The target was Replication factor A protein 3 from Ustilaginaceae.

Target sequence: MEKPTPLINSSMLGQYVGQTVRIVGKVHKVTGNTLLMQTSDLGNVEIAMTPDSDVSSSTFVEVTGKVSDAGSSFQANQIREFTTVDCGHDVDLTLVENVVQISAAFPNLFSDST

Starting minibinder sequence: SAAEELEMLRLAVEVLEKHMKHYPPEVRREYEEARRSAKSEEDAVRRIAEVFKKHGVFRELPRLALLQ

Here is the predicted structure of the unmutated complex.
Amino acid sequence: MEKPTPLINSSMLGQYVGQTVRIVGKVHKVTGNTLLMQTSDLGNVEIAMTPDSDVSSSTFVEVTGKVSDAGSSFQANQIREFTTVDCGHDVDLTLVENVVQISAAFPNLFSDST
Amino acid sequence: SAAEELEMLRLAVEVLEKHMKHYPPEVRREYEEARRSAKSEEDAVRRIAEVFKKHGVFRELPRLALLQ
């Protein structure tokens, strides 16, 4: 049974605790190894970055990581980063949010049925 | 609900249609046939979704959303 890594938004973190997810957002602030980004639903998500990650020149990023129940005073949950991919500066977060909602509603369309 | 699911599927198809120029020619051909053969707008959306699923186009949706 193969499950693709879901693309989610900030409102969905609680239902994916312990699971690996993908999330796209705009880099808002970096403090130490913590990235705060504004996601497709215009919420904010904290990312615990690895020391190797550098988002200083990025506008939009896609983070793949595991949702944890260890958050900050602002966030109940945090994503522990595995990888971060630079997505450039021309990402349409409204379009990304549509994709988040569609993939949640129609997971069958995103699987390989062959 | 069924109406909400159809509207979401319509939106997905609309996003993917904008990128038709980047797909192999057989995808466009099958898309156009699906539109010609459809008996209603709902039928068209469902037929087009099957074409896009067959050619793996839905798997490209997250990446295409990150392009202009």

All structures and effects on binding described here were computed rather than measured.

The first design made the swap L61N in binder helix 4, where leucine lay against target V99 and F110. Predicted affinity fell. The variant could not be placed reliably on the target, possibly because a polar amide suited this hydrophobic patch poorly.

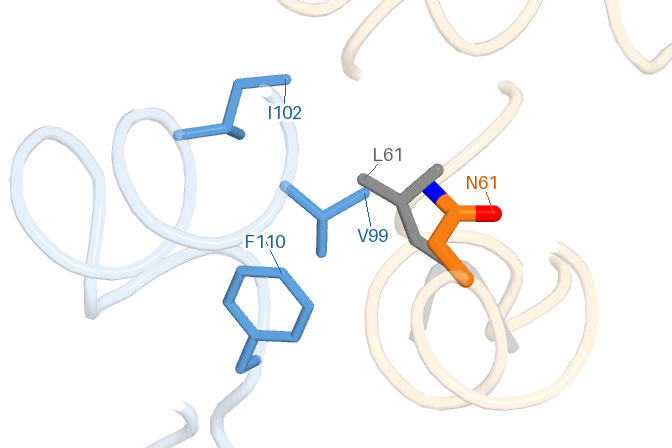
L61N beside target V99, I102 and F110, with the old side chain in gray, the new one in orange and target residues in blue. Each close-up shows one of several predicted models, with close polar atoms joined by dashes; the description keeps to bonds found in a majority of the models.

K53H replaced a helix 3 lysine that hydrogen-bonded to the backbone of target N108 and S111 and touched L109. Predicted binding was essentially unchanged, and the swap was not kept. Histidine retained the N108 bond and the L109 contact, suggesting that the S111 bond was dispensable.

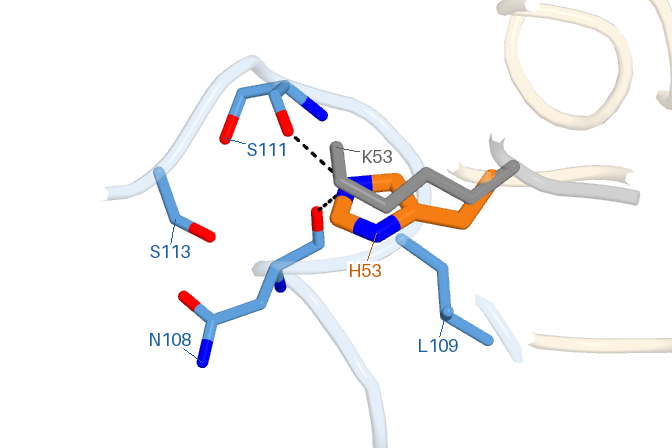
K53H with target N108, L109 and S111.

K53F/F58V changed the same lysine along with a helix 4 phenylalanine that rested on target L109 and F110. The predicted effect was negative. No dependable binding mode emerged. The pair removed both a hydrogen-bonding side chain and a broad aromatic contact, and either loss could have been responsible.

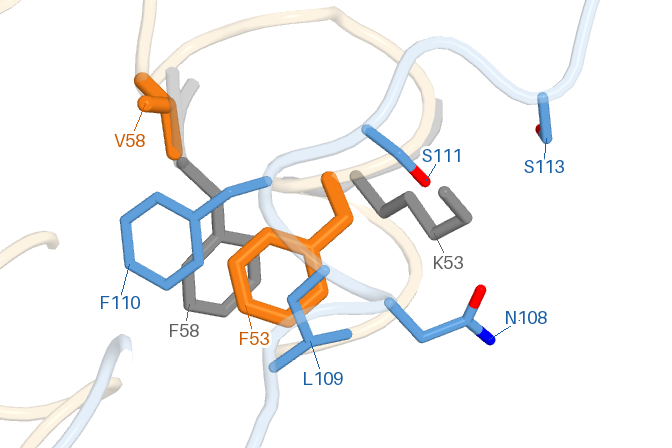
K53F/F58V laid onto the parent's pose, near target N108, L109, F110 and S111.

Q68H altered the binder's last residue, which sat in a loop against target D90. Predicted affinity held about level, so glutamine stayed. Histidine only grazed D90, which suggested that this contact contributed little.

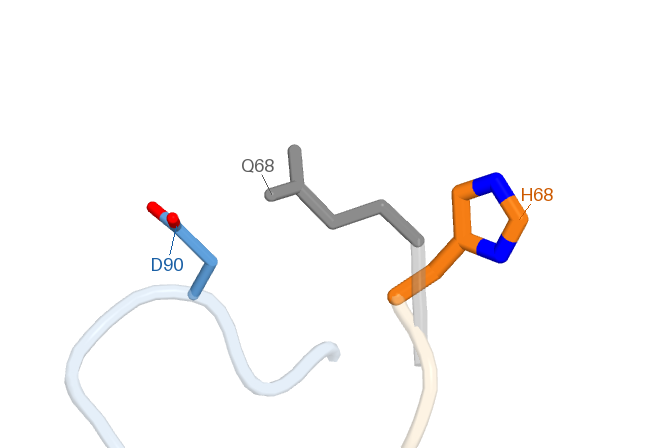
Q68H next to target D90.

A12I/F58V enlarged a helix 1 alanine facing target I102 and again shortened the residue over target L109 and F110. Predicted binding was reduced. The complex had no well-defined arrangement. Its appearance in both double swaps made F58V a suspect, but it was never tested alone, and isoleucine might also have crowded I102.

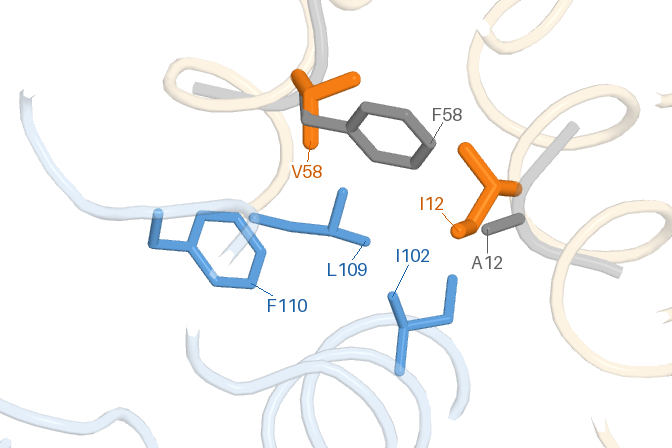
A12I/F58V with target I102, L109 and F110.

M8L exchanged a helix 1 methionine that contacted target Q101 and A105. Predicted affinity rose, and this design became the parent sequence, on which further swaps were made. Leucine met target Q101 and I102, and binder L61 also reached I102. A shorter, less flexible hydrophobic side chain may have settled more readily against the target helix.

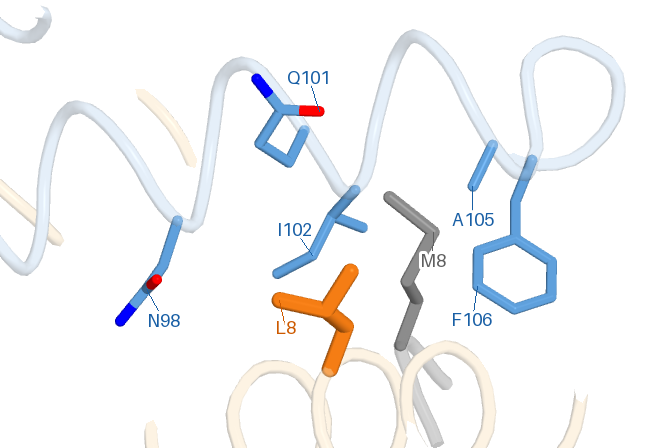
M8L among target Q101, I102, A105 and F106.

L66I changed a helix 4 leucine touching target V24 and V91. There was no appreciable change in predicted binding, and the parent sequence was retained. Isoleucine touched target C87 instead, while binder Q68 lost target D90, so the gains and losses may have roughly balanced.

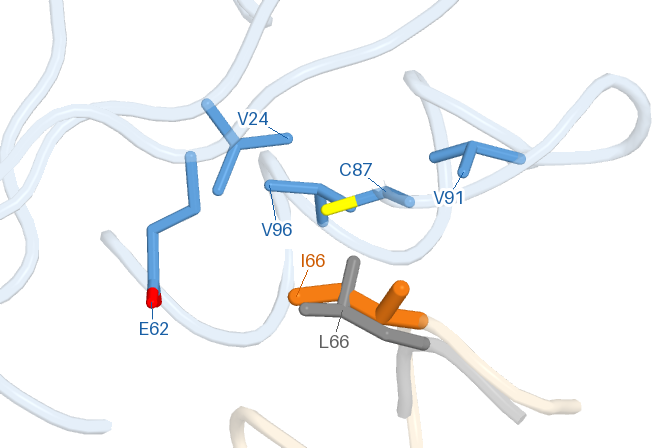
L66I near target V24, C87 and V91.

L11Y put tyrosine in place of a helix 1 leucine that leaned on target N98. Predicted affinity decreased. The binder's placement became uncertain, perhaps because the ring was hard to accommodate against the target helix.

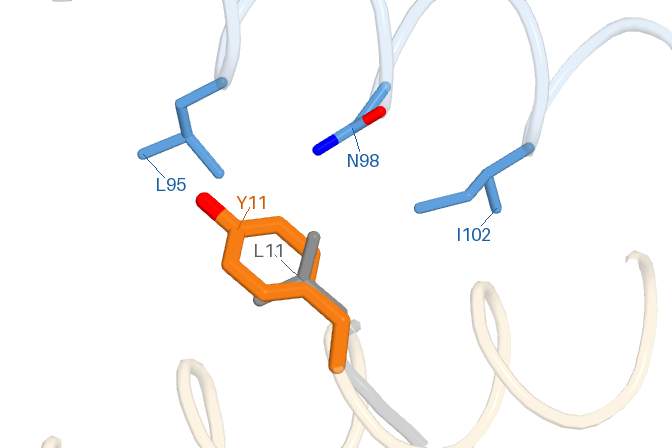
L11Y superimposed on the parent's pose, with target L95, N98 and I102.

L16A trimmed a helix 1 residue that had no consistent contact with the target. Predicted binding improved, and the swap joined M8L in the parent sequence. Alanine made no lasting contact either. Binder L8 shifted from target Q101 and I102 to F106, and binder L61 lost I102. These contacts did not explain the gain, though the binder's helices may have repacked.

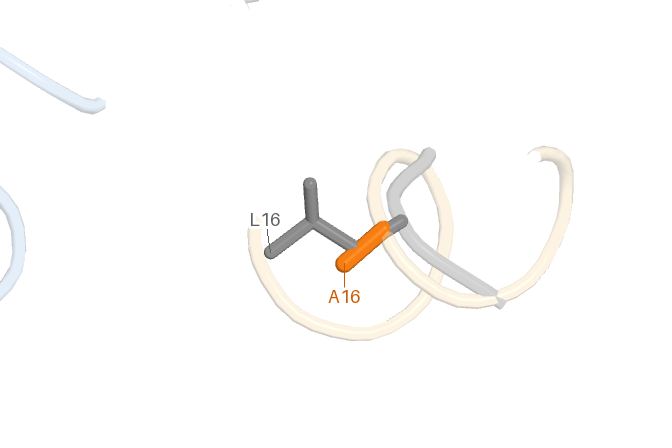
L16A with the old binder laid onto the new pose and no target residue near enough to draw.

L66I was then made in this new background, where leucine touched target V24, C87 and V91. The predicted effect was negative. Isoleucine kept V24 and C87 but not V91, while binder V15 gained target L95. Isoleucine thus missed V91 in both backgrounds, and the cost of the swap apparently depended on the rest of the binder.

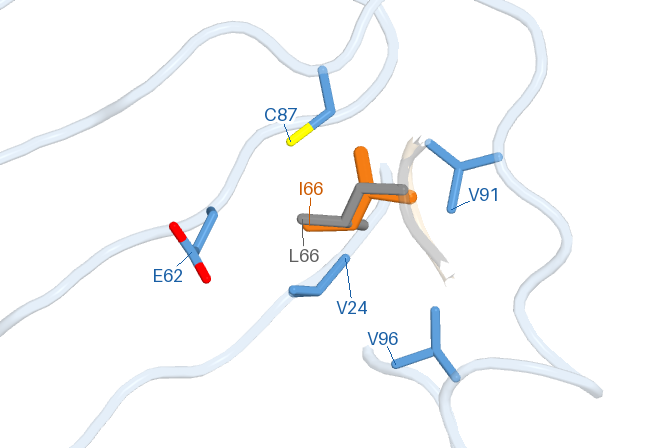
L66I in the L16A background, beside target V24, C87 and V91.

L9M replaced a helix 1 leucine lying against target F106. Predicted affinity fell sharply. Methionine still touched F106, and binder V15 picked up target L95, so the contacts offered no clear reason. Leucine's branched shape may have mattered.

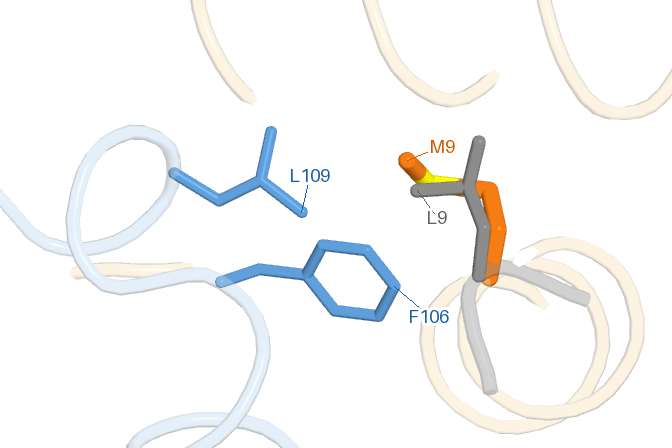
L9M with target F106 and L109.

L11E/L66A changed two binder leucines, the first touching target N98 and I102, the second target V24, C87 and V91. Predicted binding was greatly reduced. No reliable bound structure was obtained. A charge near I102, the loss of hydrophobic bulk at binder position 66, or both could have accounted for this.

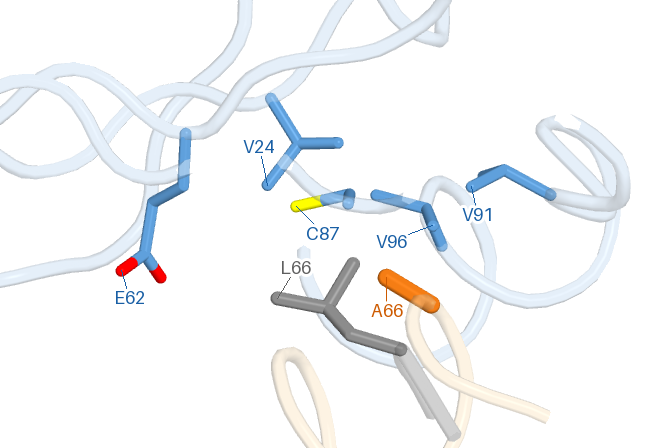
The L66A swap of this pair, with target V24, C87 and V91.

A65V enlarged a helix 4 alanine in contact with target L95. Predicted affinity increased, and the swap was added to the parent sequence. Valine kept L95 and also reached target V96 and V99, probably filling hydrophobic space that alanine had left open.

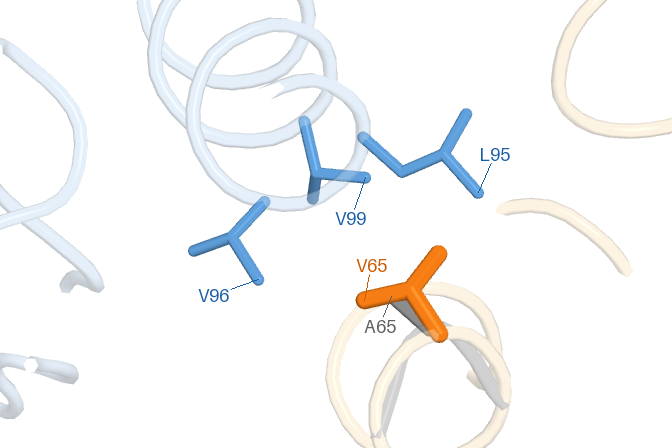
A65V facing target L95, V96 and V99.

L9F placed an aromatic ring where binder leucine met target F106. The predicted effect was strongly negative. Phenylalanine touched both F106 and L109 of the target, while binder V15 lost target I102. Together with L9M, this suggested that the position needed leucine's shape as well as its hydrophobicity.

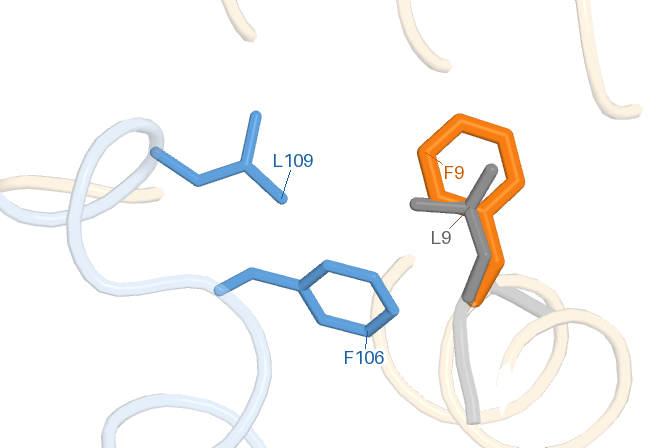
L9F beside target F106 and L109.

L11H replaced the binder leucine that sat against target N98 and I102. Predicted affinity decreased steeply. Histidine touched the same residues, so a change of partners was not the explanation. As with the tyrosine and glutamate designs, a more polar side chain of different shape may have covered I102 less well.

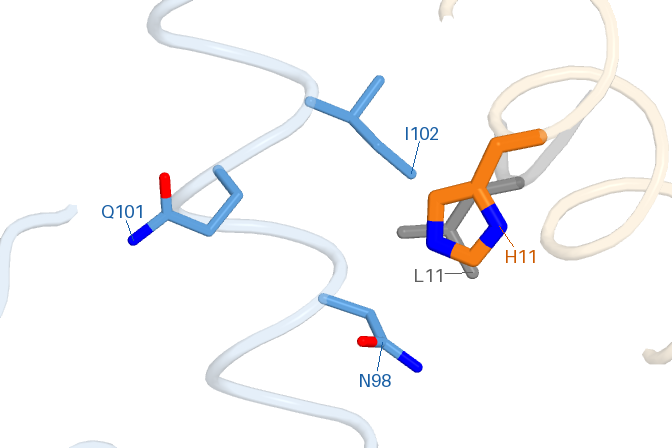
L11H with target N98, Q101 and I102.

P62F exchanged a helix 4 proline nestled against target V99 and F110. A large fall in predicted affinity followed. Phenylalanine reached target L7, V24, E62, V96 and V99 but not F110, while binder V15 lost target I102 and binder L66 lost target C87. Despite its wider reach, the ring may have pushed neighbouring side chains out of place, or the helix may have relied on proline's geometry.

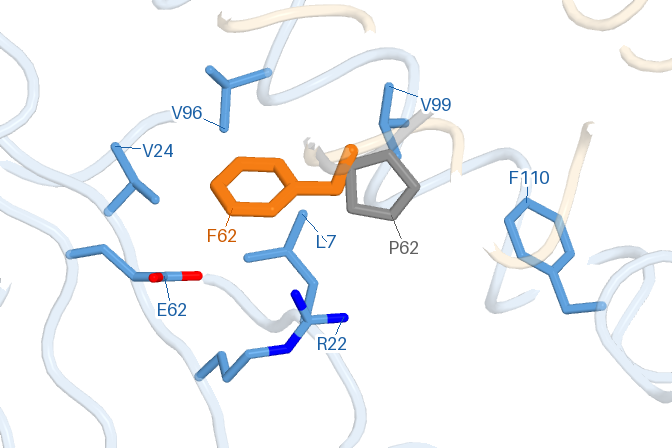
P62F among target L7, V24, E62, V96, V99 and F110.

H19L/L61W changed a helix 1 histidine with no persistent target contact and the helix 4 leucine on target V99 and F110. Predicted binding was improved, and both swaps were kept. Binder W61 covered target V99, I102 and F110, whereas binder L19 only brushed target L95. Elsewhere, binder V15 moved from target I102 to V99, binder R59 gained target F110, binder Q68 hydrogen-bonded to the backbone of target C87, and binder L66 lost target V91. Tryptophan's broad ring plausibly suited this hydrophobic patch, but neither swap was tested alone.

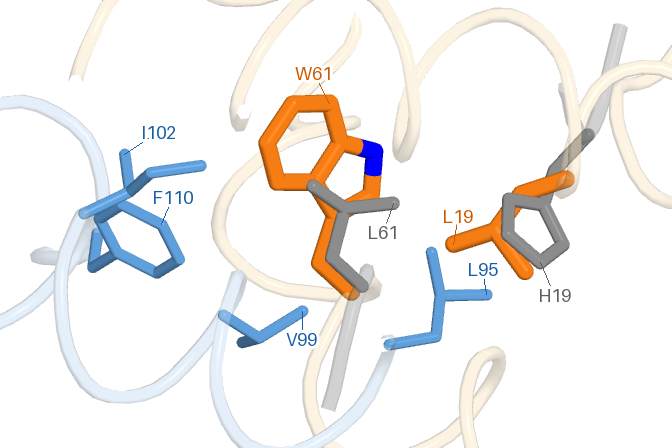
H19L/L61W with target L95, V99, I102 and F110.

That design, M8L/L16A/H19L/L61W/A65V, was the best overall, with a confidently modelled interface and far higher predicted affinity than the starting binder.

Final sequence: SAAEELELLRLAVEVAEKLMKHYPPEVRREYEEARRSAKSEEDAVRRIAEVFKKHGVFREWPRLVLLQ

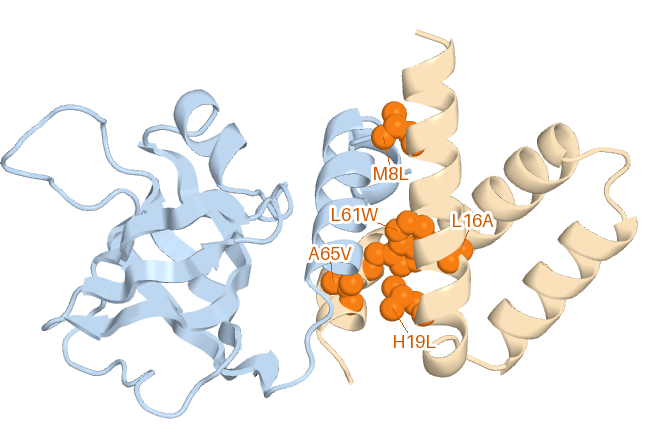
The final complex, with the target in pale blue, the binder in pale orange and side chains that differ from the start as orange spheres.

Overall, the predictions favored closely fitted hydrophobic side chains along the target's helical surface of L95, V96, V99, I102, F106, L109 and F110. On binder helix 1, that meant leucine at 8 and 11, alongside the contacts of A12 and V15. Leucine was also preferred at 9, although it was not among the final contacts, as was alanine at 16, away from the interface. On helix 4, they favored proline at 62, valine at 65, leucine at 66 toward target V24 and C87, and a large hydrophobic residue at 61, where tryptophan was tested only with L19. Binder F58 and a hydrogen-bond donor at 53 for the backbone of target N108 seemed worth keeping, though that evidence came from double swaps.

The predictions disfavored asparagine at binder position 61, polar or aromatic residues at 11, methionine or phenylalanine at 9, and a bulky ring at 62. Reaching more target residues did not by itself raise predicted affinity.